# Substitutions at the interface between a nanobody and the kinase BtrW

Target, serine/threonine-protein kinase BtrW from Alphaproteobacteria (possibly one domain of the protein): MPHAVDVRIRNDVSDIVILRDTLDHLAREFGIPQRALTQLQVALDEVASNVIKYSWDDGGPHEFLVRIIVQPDRVDLELFDDGREFDPVTALPPTQPAAGQRPRPGGLGIHLIKQLVDRFAYERIDGRNHTTLSKTCEVGTAVQRSEE

Starting nanobody (VHH): QVQLQESGGGLVQPGSSLRLSCAASGFTSSLYFDHWVRQAPGKGPEWVSIISGSSGTTNYATSVKGRFSISRDNPSKTLYLQMNSLRPEDSAVYYCARRELTITPDPNPGPPKEYRGQGTQVTVSS

Here is the predicted structure of the unmutated complex.
């Protein structure tokens, strides 16, 4: 049986603690293995930070949605934002930026994500970016203790 | 019926301290985040501080770090903001807020629930 939770995140790096604590809570409650949890935390931090830092450039308040789904055989993370269209999965390595150009998402952080998770996918639907991260792991088998 | 109710605001001189309280009632979720937001006249809302309901982990806006401390007393269900070394730019209406998350077998869980109190005024004036 899946366990899912939606988390709404402001475009402020201070909200990343919400994602970390939520994933930690799910790991304790449902038994996400520690190695997978650590990998998911680093990957989620990087993807969420990129959304916060680069998806909007109007200086205004924005929010995006992070969906965490715990399955018996994997954990899925989905991010939905209405920022500028950019596919981080296929982004080319950065070339030397022209003077005055704003930085773009991607680069070394994208490379790290691909090394940490088993699936990293992107699509643009109805004006929204939809990013999916998945990590295969055995959930709930090692942490159940009898309450004898 | 859920409620958040702030208290403890007032008029103080620069350099003073105040402690704000926020009583929470009627909430049943174990996965939530409490935070303080402030709004000065003519400005947009500014996030101040957050505390996790489950881990107790805290974070602060740069403008208040080192001067403000958020805490929660679980038996009394009360959130606090200790504000030290107050400055005129700290003058604002302070709101406590709670964001509740819902864990569900539905693959479309629905958005988090957000609650905010009515606010308490803090005025720092010489």
């Amino acid at each position: 049986m899946p366990h899912a939770v939606d988390v709404r995140i402001r475009n402020d790096v201070s909200d990343i603690v919400i994602l970390r604590d939520t994933l930690d809570h799910l790991a304790r409650e449902f038994g996400i293995p520690q190695r997978a949890l650590t990998q998911l935390q680093v990957a989620l931090d990087e993807v969420a930070s990129n959304v916060i830092k680069y998806s909007w450039d109007d200086g205004g308040p924005h929010e995006f949605l992070v969906r965490i789904i715990v399955q018996p055989d994997r954990v899925d993370l989905e991010l939905f934002d209405d920022g500028r269209e950019f596919d981080p999965v296929t982004a080319l390595p950065p070339t030397q930026p022209a003077a005055g150009q704003r930085p773009r998402p991607g680069g070394l952080g994208i490379h790290l994500i691909k090394q940490l998770v088993d699936r990293f996918a992107y699509e643009r639907i109805d004006g929204r970016n939809h990013t999916t991260l998945s990590k295969t792991c055995e959930v709930g088998t090692a942490v159940q203790r009898s309450e004898e | 019926q859920v409620q958040l109710q702030e208290s403890g605001g007032g008029l103080v001189q620069p350099g003073s301290s105040l402690r704000l309280s926020c009583a929470a009632s009627g909430f049943t979720s174990s996965l939530y985040f409490d935070h303080w937001v402030r709004q000065a006249p003519g400005k947009g809302p500014e996030w101040v501080s957050i505390i996790s309901g489950s881990s107790g982990t805290t974070n602060y806006a740069t403008s208040v770090k080192g001067r403000f401390s958020i805490s929660r007393d679980n038996p009394s269900k009360t959130l606090y903001l200790q504000m030290n070394s107050l400055r005129p730019e700290d003058s604002a209406v302070y709101y406590c807020a709670r964001r509740e998350l819902t864990i569900t077998p539905d693959p479309n869980p629905g958005p988090p629930k957000e609650y905010r109190g009515q606010g308490t005024q803090v005025t720092v004036s010489s």

The site comprised a helical face of the target, running from about S14 to F30, the N-terminal strand from H3 to R10, and a second strand carrying R67 and I69. In the starting design, the binder's CDR1 and CDR2 loops lay against the helical face, while CDR3 followed the N-terminal strand. Residues are numbered sequentially along each chain, not by an antibody scheme.

All structures and outcomes described here were computed, and none was measured in an assay. Each variant was built on, and compared with, the working design, meaning the best design obtained up to that point.

## The helical face around target I18 and D21

The F33L substitution replaced a CDR1 phenylalanine that rested on target I18 and D21. It was disfavored by the calculation, and F33 was kept. Leucine still reached I18 but no longer D21. Binder N59 gained a hydrogen bond to target S14, while binder W47, I50 and L101 lost contact with target S14, I18 and V5, respectively. The smaller side chain probably filled the space over the helix less well than an aromatic ring.

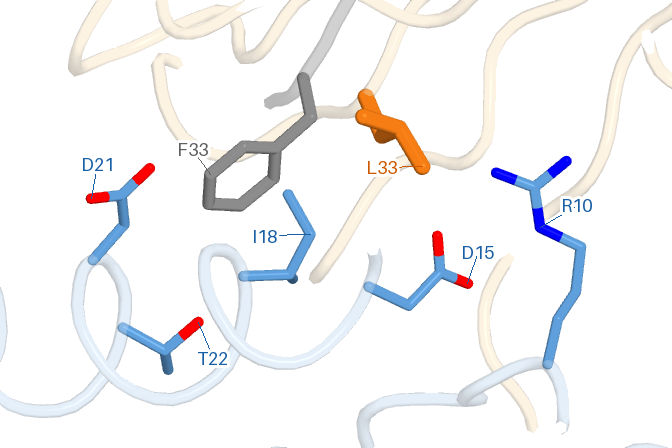
F33L near target I18, D21 and T22, with the old side chain in gray, the new one in orange and target residues in blue. Only one of the repeated predictions is pictured each time, with dashes for its possible hydrogen bonds; the text counts only contacts that most of the models share.

In CDR2, S52Y exchanged a serine that was hydrogen-bonded to target D21 for a tyrosine. This variant came out behind in the prediction and was dropped. The tyrosine lay against target V17 and I18 without the hydrogen bond, and binder F33, W47 and L101 parted from target D21, S14 and T22, respectively. With the surrounding residues unchanged, the added nonpolar contact apparently did not repay these losses.

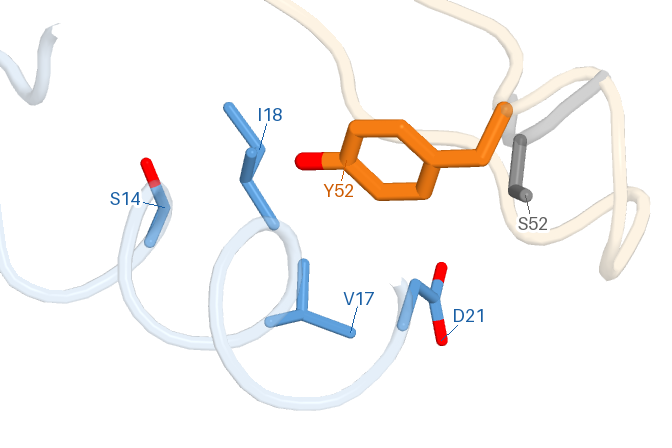
S52Y beside target S14, V17, I18 and D21.

F33Y/S52F/R99G altered both of those positions together with CDR3 R99. That arginine formed a salt bridge with target D15 and a hydrogen bond to the backbone of target R8, but also sat near the like charge of target R10. Computed binding was essentially unchanged, so the working design stayed as it was. Binder Y33 touched target I18, F52 covered target V17, I18 and D21, and G99 made no lasting contact. Binder L101 also lost target V5. The polar contacts of S52 and R99 were thus dispensable in this combination, perhaps because gains and losses cancelled, although the individual effects could not be separated.

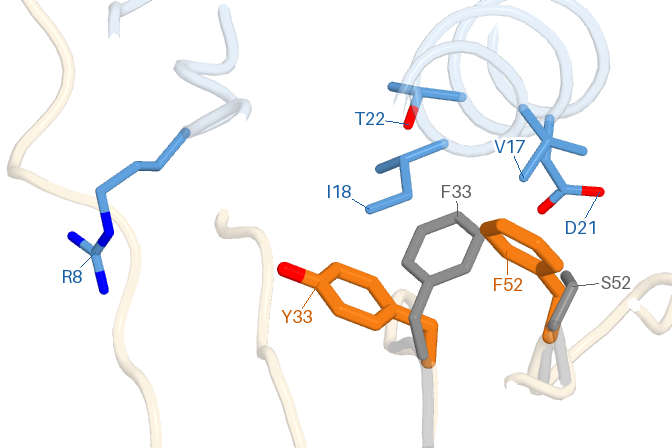
F33Y and S52F with target R8, V17, I18, D21 and T22.

## CDR3 and the target's N-terminal strand

T104N changed a binder residue whose main chain was hydrogen-bonded to the main chain of target A4. Computed binding went down, and threonine was retained. Asparagine preserved the same bond, and contacts were even added, between binder I103 and target V5 and between the backbone of binder P107 and target R67. The contacts therefore did not explain the result. One possibility is that the β-branched threonine better supported an extended backbone alongside the target strand.

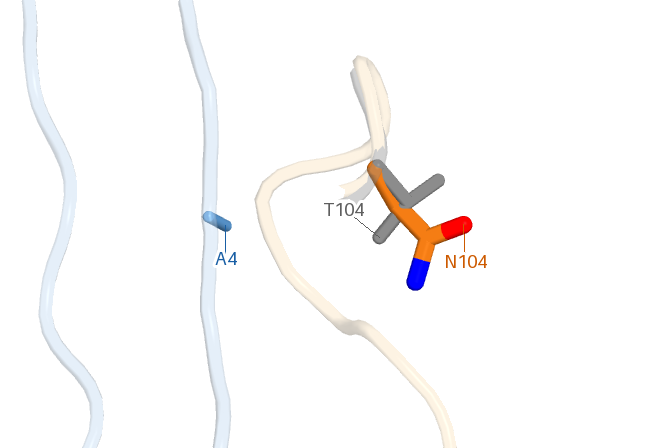
T104N next to target A4.

Binder L101 bridged target V5 on the strand and T22 on the helix, and L101Y placed a larger, aromatic side chain there. The substitution was expected to hurt binding and was not adopted. Tyrosine lay along target V5, D6 and V7 and no longer met T22. Leucine may have fitted the junction of helix and strand in a way that extra contact with the strand alone could not replace.

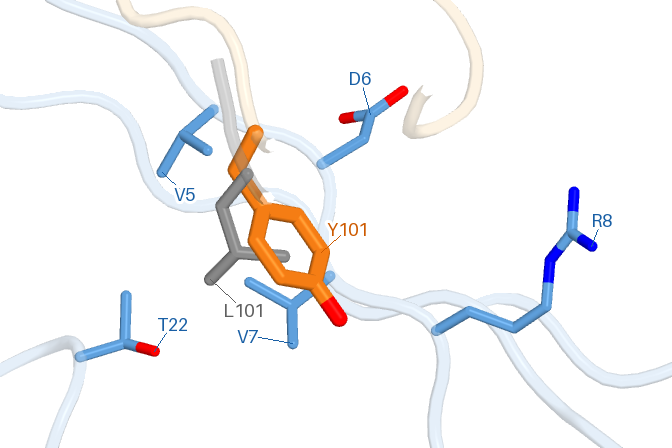
L101Y among target V5, D6, V7, R8 and T22.

I103Q introduced an amide where the binder's isoleucine nestled against target H3, L26 and F30. The calculation strongly disfavored it, and I103 stayed. No reliable placement was obtained for this variant, so its contacts could not be described. A likely cause was the cost of putting a polar group, stripped of its water, against a largely hydrophobic patch.

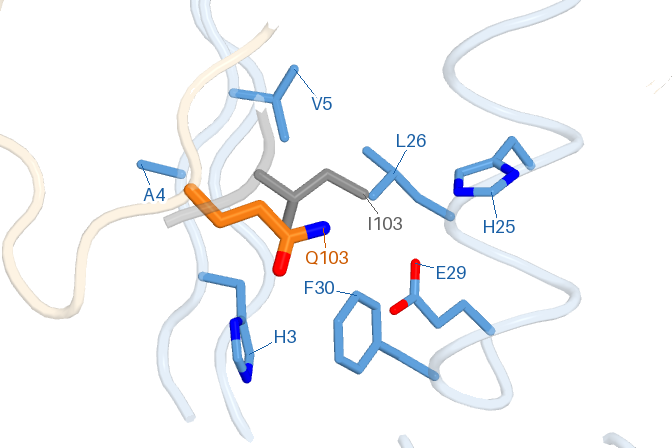
I103Q with nearby target residues, including H3, V5, L26 and F30.

Further along CDR3, P105F replaced a proline that touched target M1. The variant fell behind the working design in the prediction and was set aside. Phenylalanine reached both M1 and H3 of the target, but binder I103 lost its own contact with H3. The ring may have competed with I103, or the loop may have missed the rigidity of proline.

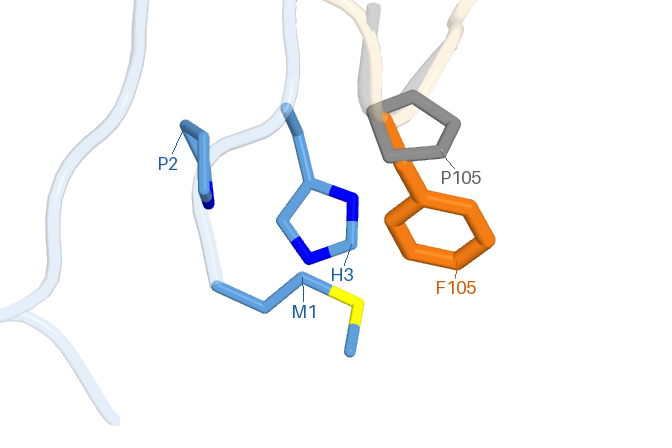
P105F at target M1, P2 and H3.

## CDR1 and CDR2 along the helix

F33R put a positive charge in place of the binder ring that covered target I18 and D21. Computed binding dropped sharply, and the substitution was discarded. The prediction gave no dependable arrangement of the complex. Although arginine can in principle pair with an aspartate such as D21, a flexible, charged side chain was probably a poor partner for the hydrophobic I18.

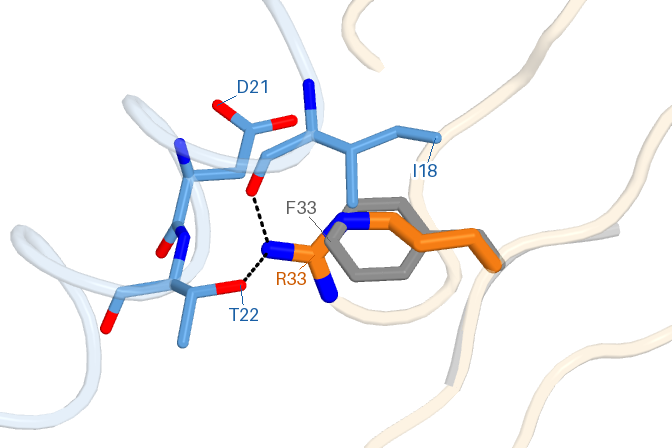
F33R with target I18, D21 and T22.

L31V/F33H/S52N changed three binder residues facing the helix: L31, which lay on target H25, F33 over target I18 and D21, and S52, the hydrogen-bond partner of D21. The combination was disfavored by the calculation and was not carried forward. V31 still met H25, H33 touched only I18, and N52 contacted D21 without a hydrogen bond. A poorer fit around I18 and D21 was a plausible cause, but no single substitution could be blamed.

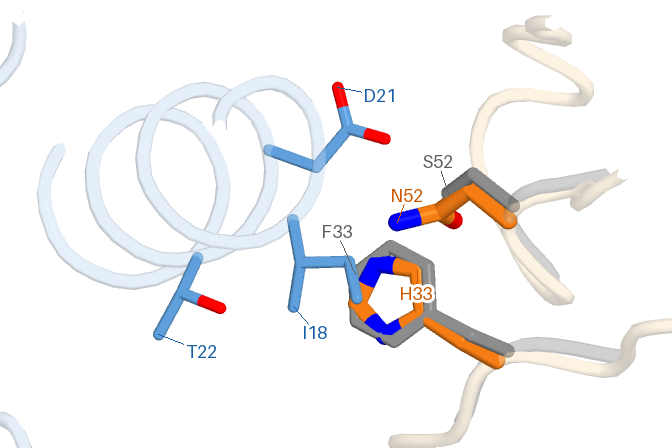
F33H and S52N facing target I18, D21 and T22.

Binder S54 only grazed target H25 and R28, and S54D gave this position a carboxylate. The variant came out behind in the prediction, leaving the starting sequence as the working design. Aspartate formed a hydrogen bond with H25 and a salt bridge with R28, while binder S55 lost its hydrogen bond to target D21. That loss, or the cost of bringing a negative charge near target D21 and D24, may have outweighed the new pairing.

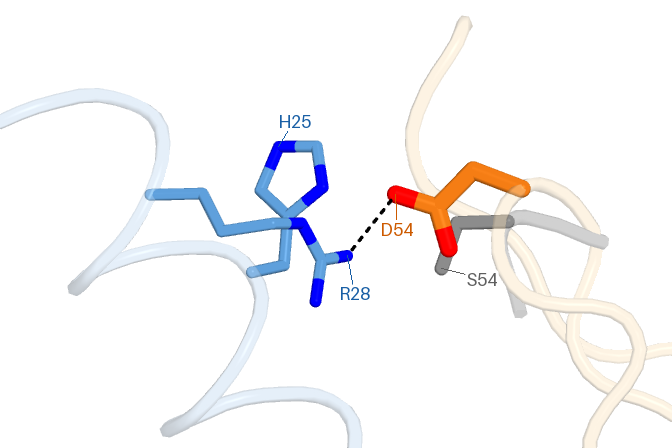
S54D opposite target H25 and R28.

I50W enlarged a CDR2 residue that sat against target I18. Computed binding went up, and this variant became the working design. Tryptophan spanned target V17 as well as I18, and binder S54 gained a hydrogen bond to target R28. In this background, wider coverage of the helix's hydrophobic surface probably helped.

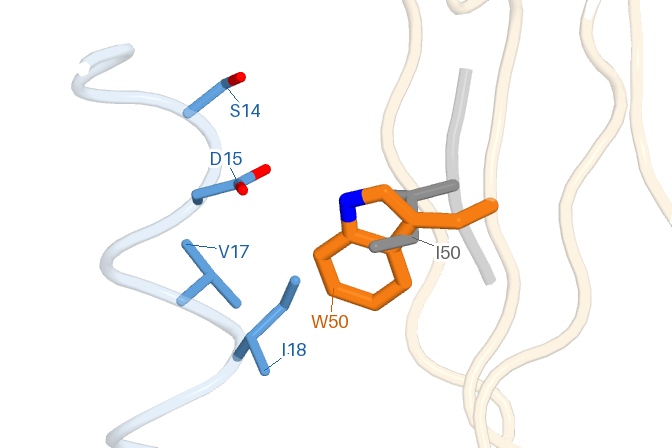
I50W against target S14, D15, V17 and I18.

## The rim and center of the interface

S54Y/R99Q/D106G was built on the design carrying W50. There, binder S54 was hydrogen-bonded to target H25 and R28, R99 bonded to the backbone of target R8, and D106 made only glancing contact with target A4. The calculation favored the variant, and all three substitutions entered the working design.

Y54 lay across target D21, D24 and H25 and formed hydrogen bonds with D24 and R28. Q99 kept the bond to the R8 backbone and also rested against that residue, while G106 made a main-chain hydrogen bond with target P2. Binder T57 and P107 picked up target V17 and I69, respectively. Binder N59 traded its hydrogen bond to target S14 for a packing contact, and binder P105 left target M1. Broader coverage by the tyrosine, less positive charge near target R8 and R10, and the backbone freedom of glycine could each have contributed, but none was tested alone.

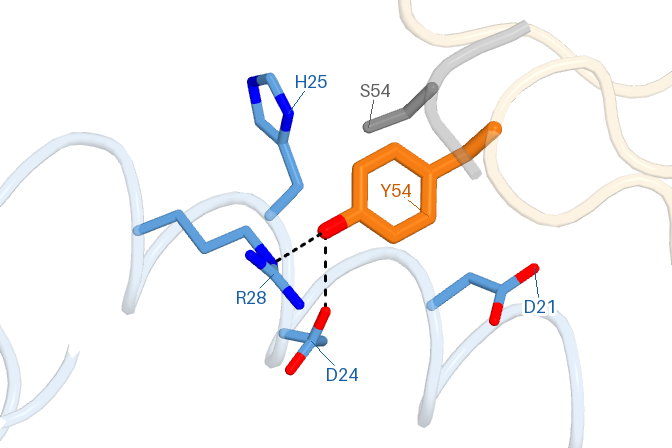
S54Y over target D21, D24, H25 and R28.

P107V replaced the CDR3 proline that now leaned on target I69. This variant came out far behind in the prediction, and proline was kept. Valine made no persistent contact with the target. So large an effect suggested that the proline helped to shape the loop, beyond supplying one small contact.

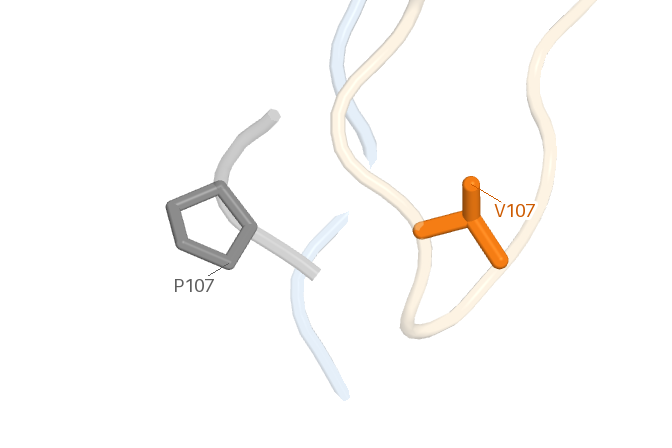
P107V, with the previous binder superimposed on the new pose and no target residue close enough to be drawn.

W50I restored the original isoleucine where the binder's tryptophan covered target V17 and I18. The reversion was expected to help binding and was carried into the working design. Isoleucine contacted target S14 and I18. Binder H35 gained a hydrogen bond to target D15, and binder N59 regained its bond to the S14 backbone, although binder E114 came near the like charge of target E63. The preference at position 50 evidently depended on the rest of the binder. With T57 already reaching target V17, the large ring may have become unnecessary, and a smaller residue may have let its neighbors settle closer.

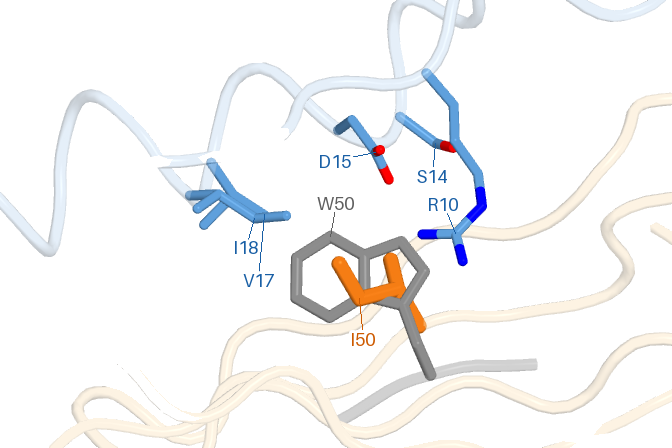
W50I with target R10, S14, D15, V17 and I18.

P107W put a bulky aromatic residue in place of the binder proline on target I69. The prediction was about level with that for the working design, which was left unchanged. Tryptophan maintained the I69 contact and extended to target P2 and Q71. Proline was therefore not essential here, and the added surface may have compensated for lost rigidity in a way that valine could not.

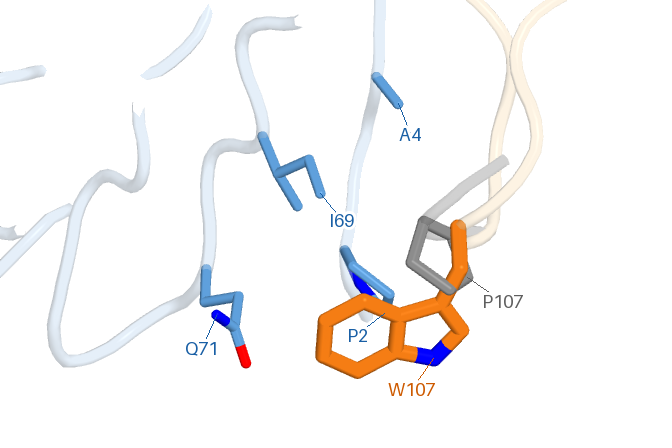
P107W near target P2, A4, I69 and Q71.

F33Y, now as a single substitution, added a hydroxyl to the binder ring lying on target I18 and D21. It made no clear difference to computed binding, and F33 remained. Tyrosine kept both contacts and formed hydrogen bonds to target D21 and to the side chain and backbone of target T22, while binder Y54 lost contact with D21. The new bonds may have done little more than offset that loss and the cost of removing water from the hydroxyl.

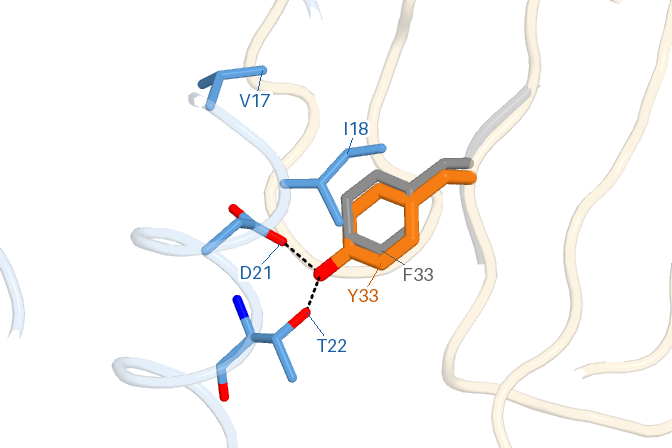
F33Y beside target V17, I18, D21 and T22.

## The interface as a whole

The best design overall differed from the start by S54Y/R99Q/D106G, position 50 having returned to isoleucine. It came out far ahead of the starting nanobody in the prediction, and its interface was modelled with confidence.

Final nanobody: QVQLQESGGGLVQPGSSLRLSCAASGFTSSLYFDHWVRQAPGKGPEWVSIISGYSGTTNYATSVKGRFSISRDNPSKTLYLQMNSLRPEDSAVYYCARQELTITPGPNPGPPKEYRGQGTQVTVSS

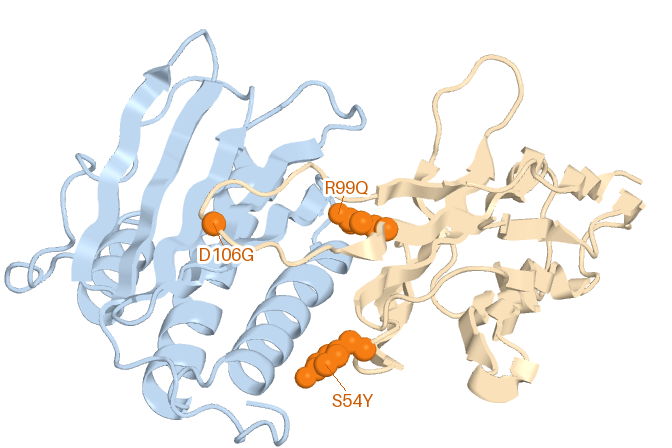
The final complex, with the target in pale blue, the binder in pale orange and the side chains that differ from the start as orange spheres.

On the helical face, the predictions favor an uncharged aromatic residue, phenylalanine or tyrosine, at binder position 33 over target I18. Beside it they favor a hydrophobic residue at 50, sized to suit its neighbors. Small hydrogen-bonding residues at 52 and 55 suit target D21. Tyrosine at 54, reaching target D24 and R28, is favored as part of a set with glutamine at 99 and glycine at 106.

Along the strands, the predictions favor leucine at binder position 101, between target V5 and T22, and especially a hydrophobic isoleucine at 103, against target L26 and F30. Threonine at 104 and glycine at 106 pair with the target backbone, and prolines at 105 and 107 probably support the loop, with tryptophan tolerated at 107. Binder P109 and P112 also cover the strand but were not varied.

The predictions argue most strongly against arginine at 33, glutamine at 103 and valine at 107. They also disfavor the single substitutions F33L, S52Y, S54D, L101Y, T104N and P105F. Several of these made new contacts while displacing existing ones, so an added ring or salt bridge is best judged by what happens to the interface around it.